Tuning a nanobody against a helical surface of a Bacillaceae protein

The starting nanobody covered a helical stretch of its target, a cytosolic protein from Bacillaceae (possibly just one domain of it). The surface there was largely acidic, with glutamine, histidine and isoleucine among the carboxylates. Every structure and binding outcome described here was computed rather than measured.

Target sequence: MDQINHTGLISGMNDLSQLEAAVKSAQKMVGSATMQMDSEAMNHAKKAIDDAKSIMNRVNQTGVDQDLIQQQEKLLDQCEHQLIEAKDS

Starting nanobody: QVQLVESGGGLVQVGGSLRLSCVVSGSVSNIIYIGWYRQAPGKRREMVADIFSSGTLFYAGSVKGRFTISRDNAKKTSYLQMNNVKPEDTGVYYCRLLSRDSYWGQGTQVTVSS

A model of the two together, with the target as the first chain:
Amino acid sequence: MDQINHTGLISGMNDLSQLEAAVKSAQKMVGSATMQMDSEAMNHAKKAIDDAKSIMNRVNQTGVDQDLIQQQEKLLDQCEHQLIEAKDS
Amino acid sequence: QVQLVESGGGLVQVGGSLRLSCVVSGSVSNIIYIGWYRQAPGKRREMVADIFSSGTLFYAGSVKGRFTISRDNAKKTSYLQMNNVKPEDTGVYYCRLLSRDSYWGQGTQVTVSS
């Protein structure tokens, strides 16, 4: 059972789920931070974005479908763009 | 020392085209995006177009379909192709590079005239 779950294919799908969760968390933190316009909340949202980027880089080294990764990357870029716009205003 | 130098600004007739360039000199790590901003007289500086390191693009609604941002990583240069320009496009155009810090160029004047 454990060896089946540790195949490269299963590992890649688990890593993708981690990426999706990290991106969702970043989306929530950016949304909250931009509503509050609070510098500490924005720093925490930036950290969440950076953490998701780290996970994404790791997932890119697997055999996971690149379209699925690119979808998450675009969502993360949207988070980054929203945070930048809020900091600039 | 990171420096951004814009060029290509000038006088252009309504409906015409102009290509702006931004050359980045110096070393910068962990670049998030390169963008173009503009400031018209009496207005706030506004985003025009961004290109993220991933290739993701963002455009202001007022320029979408008319302007195209691109980059040449070998030349450390970003381009803003401005087509079908309008009087509302008049302003100083700034290049911005965002990494851990934000770096701005000095700006290049674009004037759309009759």

Residues are numbered sequentially along each chain, without an antibody numbering scheme. The binder's CDR2 loop lay along the target from Glu73 to His81, CDR1 touched Glu80 and Ile84, and CDR3 reached Ile84 and Asp88. This nanobody was the first baseline, and each design was made from and compared with the best so far.

Bearing tyrosine in place of Arg96 and methionine in place of Leu98, the binder was predicted to bind far less strongly. In CDR3, Arg96 had formed a salt bridge with the target's Asp88, and Leu98 had rested on Ile84. The new design could not be placed reliably. Tyrosine cannot supply the missing positive charge, but either substitution could have contributed.

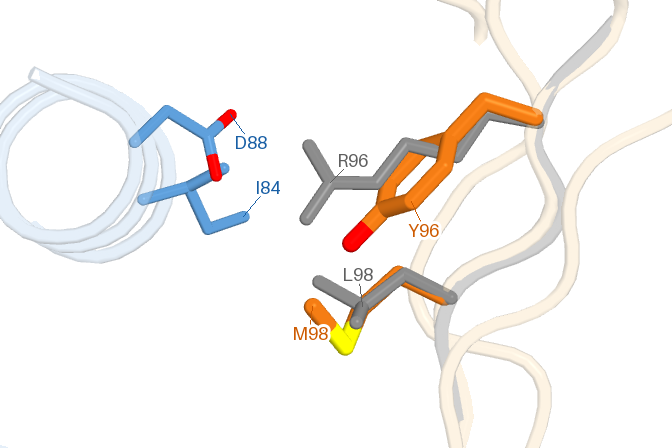
Tyr96 and Met98 overlaid on the baseline pose near Ile84 and Asp88, with old side chains gray, new ones orange and target residues blue. Only one of the repeated predictions is pictured each time, with dashes for its possible hydrogen bonds; the description keeps to bonds found in a majority of the models.

Given tyrosine in place of Phe58, the binder was expected to bind far worse. This CDR2 ring had packed against the target's Asp77, Gln78 and His81, and no dependable pose emerged after the change. Tyrosine adds only a hydroxyl, so the site may have lacked room for it or a partner to satisfy it.

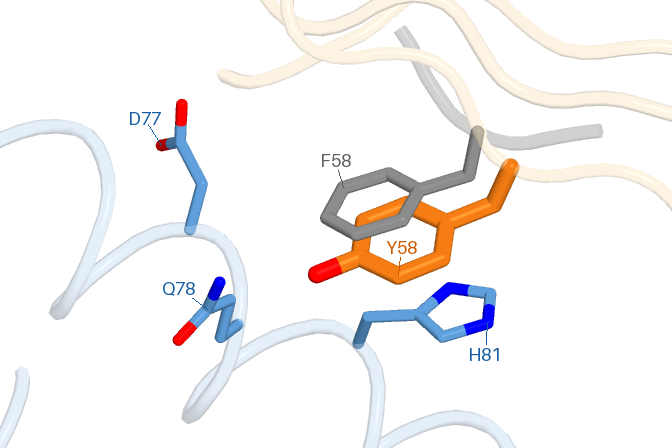
Tyrosine in place of Phe58, with the target's Asp77, Gln78 and His81.

With alanine in place of Ile32, predicted affinity rose. The CDR1 isoleucine had leaned on the target's Glu80, whereas alanine made no lasting contact. Elsewhere, the binder's Tyr37 gained a hydrogen bond to Asp88. Removing a greasy side chain from beside a carboxylate may have let the binder settle more comfortably. This design became the baseline.

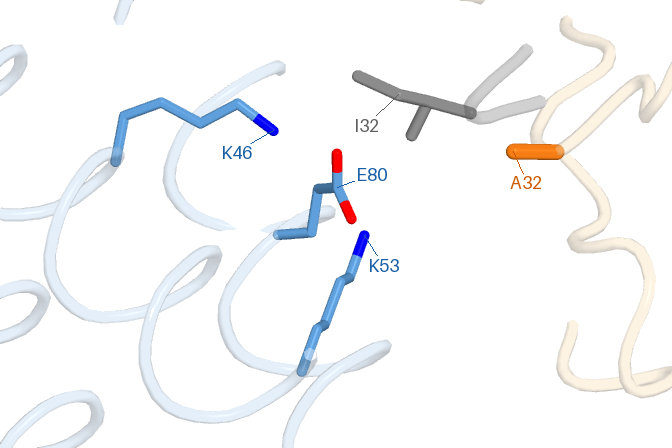
Alanine in place of Ile32, with the target's Lys46, Lys53 and Glu80.

Leucine in place of Phe52, together with tryptophan in place of Ser54, was predicted to improve binding. In CDR2, leucine kept the phenylalanine's packing on the target's Asp77, Glu80 and His81. Ser54 had touched Glu73 and hydrogen-bonded to Asp77. Tryptophan spread across Lys53, Met56, Glu73, Leu76 and Asp77, and bonded to Asp77 through its backbone.

Nearby, the binder's Ser53 gained a hydrogen bond to Lys53, and Ser53 and Gly55 made backbone bonds to Asp77, although Phe58 lost touch with that residue. A broad indole suits methionine, leucine and the hydrocarbon stems of charged side chains, but neither substitution was tested alone on that baseline. Both were carried forward.

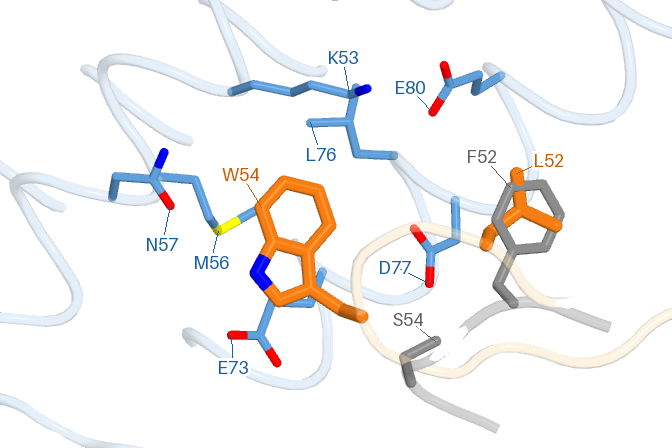
Leu52 and Trp54 among target residues including Lys53, Met56, Leu76 and Asp77.

Bearing phenylalanine in place of Gly55, the binder was modelled as binding far less strongly. The glycine's backbone had bonded to the target's Asp77, and the new design found no convincing pose. A bulky ring may have crowded this closely fitted part of CDR2.

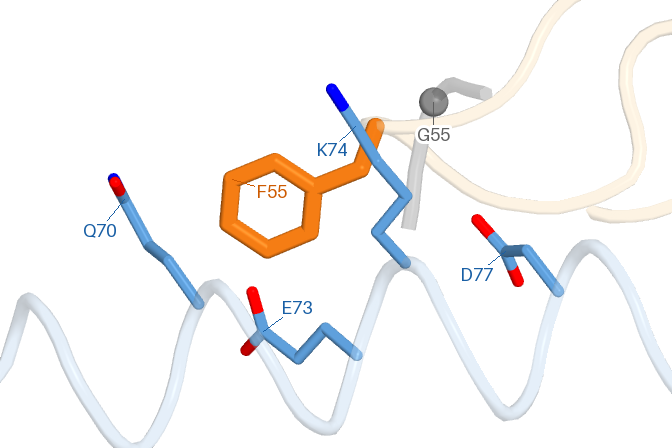
Phenylalanine in place of Gly55, overlaid on the baseline pose near the target's Glu73, Lys74 and Asp77.

Given lysine in place of Phe58, the binder was expected to bind far worse. Lysine still touched the target's His81 but lost Gln78, and new hydrogen bonds from the binder's Ser53 to Glu80 did not compensate. Even on an acidic surface, a flexible positive side chain seemed a poor replacement for a flat ring.

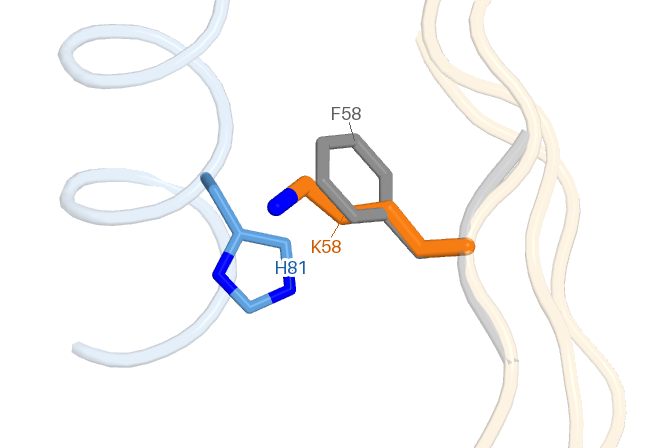
Lysine in place of Phe58 beside the target's His81, with the baseline overlaid on the new pose.

With threonine in place of Leu98 and tyrosine in place of Ser99, computed affinity fell steeply. Leu98 had packed on the target's Ile84, while Ser99 had only grazed Lys46. The resulting pose was uncertain. A shorter, more polar threonine could have weakened the hydrophobic contact, or the tyrosine could have disturbed CDR3.

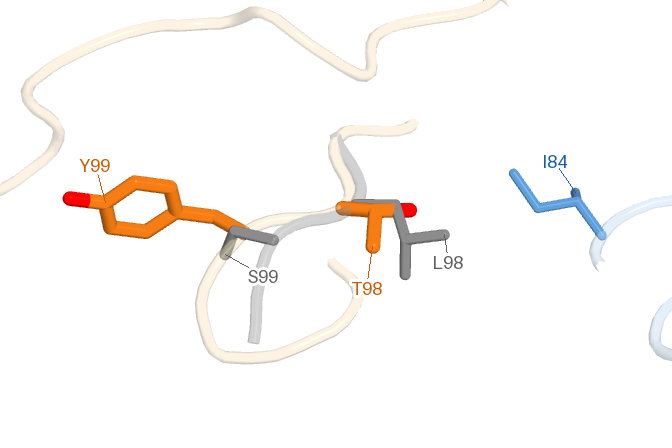
Thr98 and Tyr99 overlaid on the baseline pose near the target's Ile84.

Leucine in place of Tyr33 was predicted to improve binding. Both side chains packed from CDR1 onto the target's Ile84. The binder's Asp50 gained packing against His81, while Tyr37 lost its hydrogen bond to Asp88. A compact aliphatic side chain may have fitted the isoleucine better and let its neighbors approach more closely. This became the new baseline.

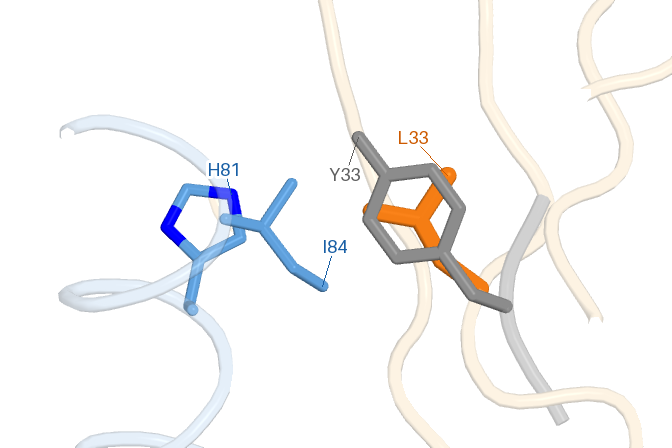
Leucine in place of Tyr33, with the target's His81 and Ile84.

Bearing alanine in place of Phe58, the binder was predicted to bind far less strongly. No reliable pose was found. A methyl group presumably could not cover the target's Gln78 and His81 as the ring had done.

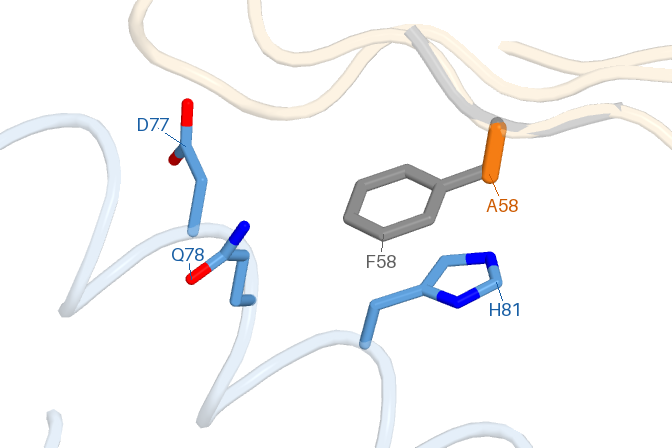
Alanine in place of Phe58, overlaid on the baseline pose near the target's Asp77, Gln78 and His81.

Given arginine in place of Phe58, the binder was expected to bind far worse. Arginine offers both a planar group and a positive charge, yet the ring's packing on the target's Gln78 and His81 gave way to an uncertain pose. Taken with the tyrosine, lysine and alanine results, this suggested a need for a nonpolar side chain of quite particular shape.

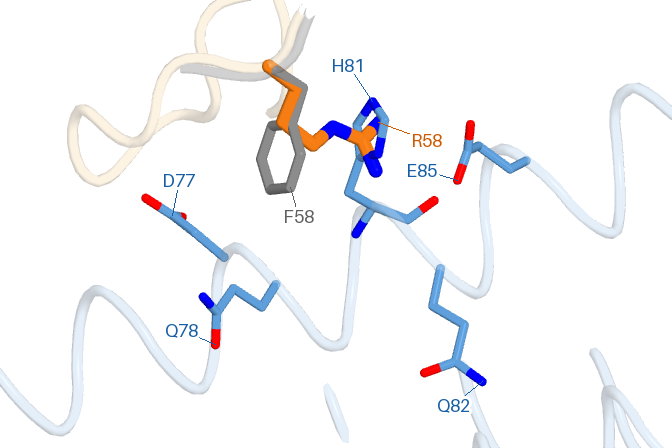
Arginine in place of Phe58, overlaid on the baseline pose near target residues including Gln78, His81 and Glu85.

With serine in place of Asp50 and valine in place of Phe58, predicted affinity fell sharply. Both original CDR2 residues had engaged the target's His81, with Asp50 supplying a hydrogen bond. The binder moved to a different pose, where Ser50 bonded to Gln18 and Val58 touched Ser17. Shortening both side chains may have released its hold on His81.

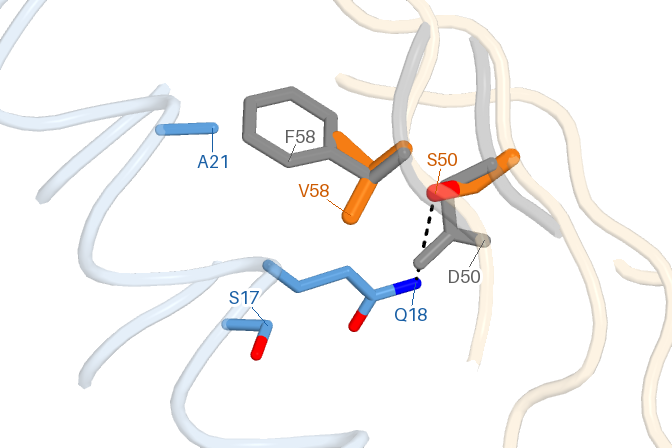
Ser50 and Val58 near the target's Ser17, Gln18 and Ala21, with the baseline overlaid on the new pose.

Alanine in place of Leu52 was predicted to impair binding. Alanine kept contact with the target's Asp77 but no longer reached Glu80 or His81, and the binder's Asp50 stopped packing on His81. Other binder residues gained contacts: the Ile31 backbone with Lys53, Leu33 with Glu80, and Tyr37 with Asp88. These apparently counted for less than filling the center of the interface.

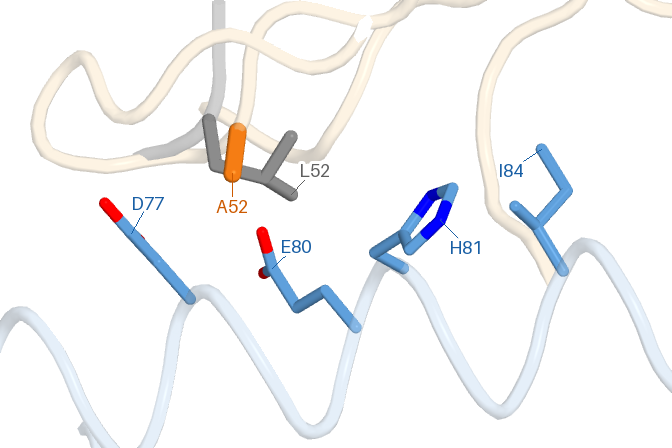
Alanine in place of Leu52, with the target's Asp77, Glu80, His81 and Ile84.

Bearing serine in place of Gly55, the binder was predicted to bind with about the same strength. The backbone bond to the target's Asp77 dwindled to a glancing contact at little apparent cost. The position thus seemed to tolerate a small side chain, though not phenylalanine. The baseline kept its glycine.

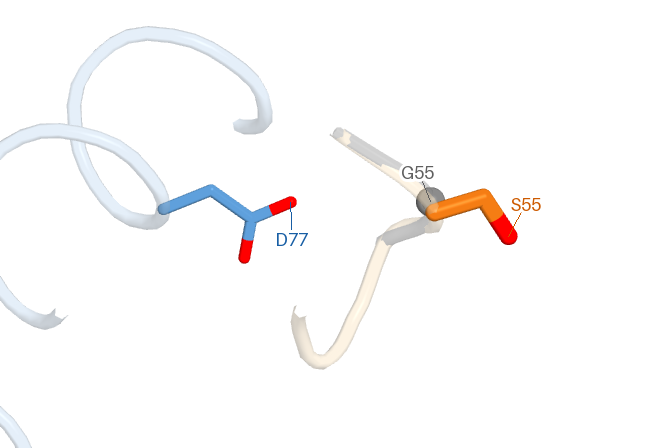
Serine in place of Gly55, beside the target's Asp77.

Given serine in place of Arg96, the binder was expected to bind far worse. Serine is too short and uncharged to reproduce the salt bridge with the target's Asp88, and no trustworthy pose remained. This single substitution pointed to the arginine as an anchor in its own right.

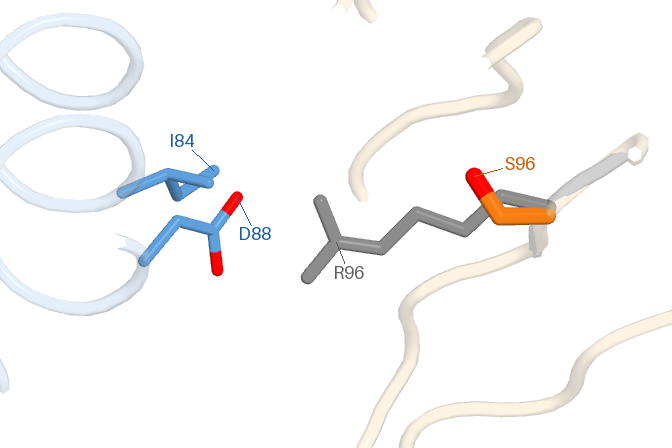
Serine in place of Arg96, overlaid on the baseline pose near the target's Ile84 and Asp88.

With glutamate in place of Ser53 and aspartate in place of Arg96, computed affinity dropped steeply. Ser53 had bonded to the target's Lys53 and Asp77, and Arg96 had paired with Asp88. The new design had no dependable placement. Both substitutions added negative charge facing an acidic surface, but losing the arginine might alone explain the result.

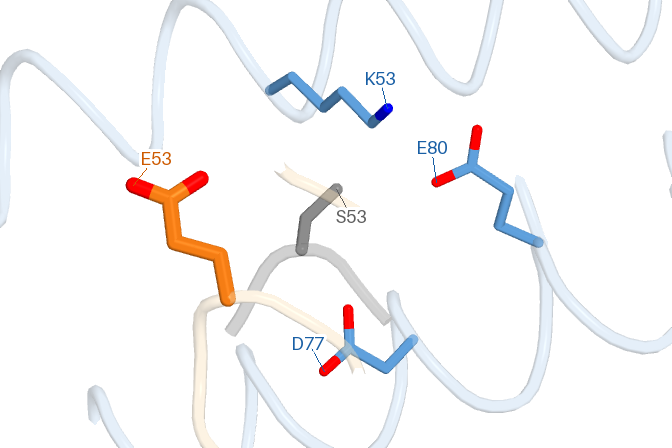
Glutamate in place of Ser53, overlaid on the baseline pose near the target's Lys53, Asp77 and Glu80.

Serine in place of Asp50, along with phenylalanine in place of Leu52, was expected to impair binding severely. Asp50 had bonded to the target's His81, and Leu52 had packed on Asp77, Glu80 and His81. The pose became uncertain. Phenylalanine had fitted here in the starting binder, which cast suspicion on losing Asp50, although the ring might also have fitted poorly alongside the substitutions made since.

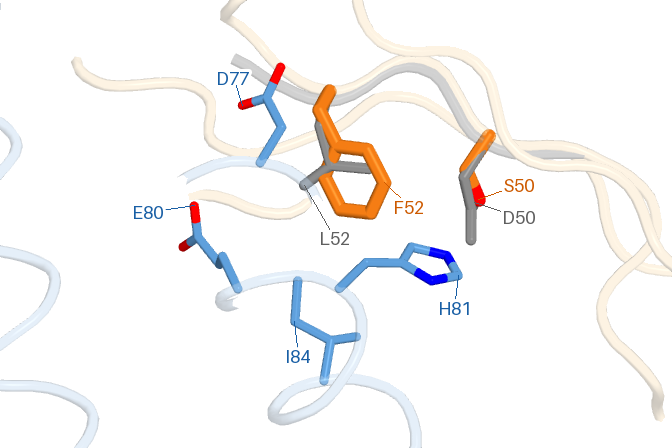
Ser50 and Phe52 overlaid on the baseline pose near the target's Asp77, Glu80, His81 and Ile84.

The best design overall carried alanine in place of Ile32, leucine in place of Tyr33, leucine in place of Phe52 and tryptophan in place of Ser54. It was predicted to bind far better than the starting nanobody, with a confidently modelled interface.

Final nanobody: QVQLVESGGGLVQVGGSLRLSCVVSGSVSNIALIGWYRQAPGKRREMVADILSWGTLFYAGSVKGRFTISRDNAKKTSYLQMNNVKPEDTGVYYCRLLSRDSYWGQGTQVTVSS

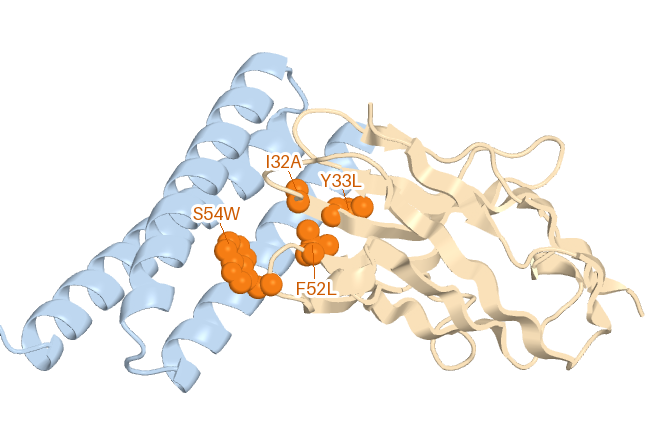
The final complex, with the target pale blue, the binder pale orange and the substituted side chains as orange spheres.

For this target, the predictions favored an interface carried by CDR2. Its Ser53-to-Thr56 stretch hydrogen-bonded to the target's Asp77, while Trp54 laid a broad ring over Met56 and Leu76. Around the target's His81, they favored phenylalanine at binder position 58, leucine over alanine at 52, and probably aspartate at 50, which was never changed alone. Farther along, they favored leucines at binder positions 33 and 98 against Ile84, the latter also never changed alone, and arginine at 96 to pair with Asp88.

The predictions also favored small side chains at binder positions 32 and 55. They argued against bulk at 55, loss of Arg96, and every tested replacement of Phe58, even by tyrosine or by positive residues that might seem natural partners for so acidic a surface.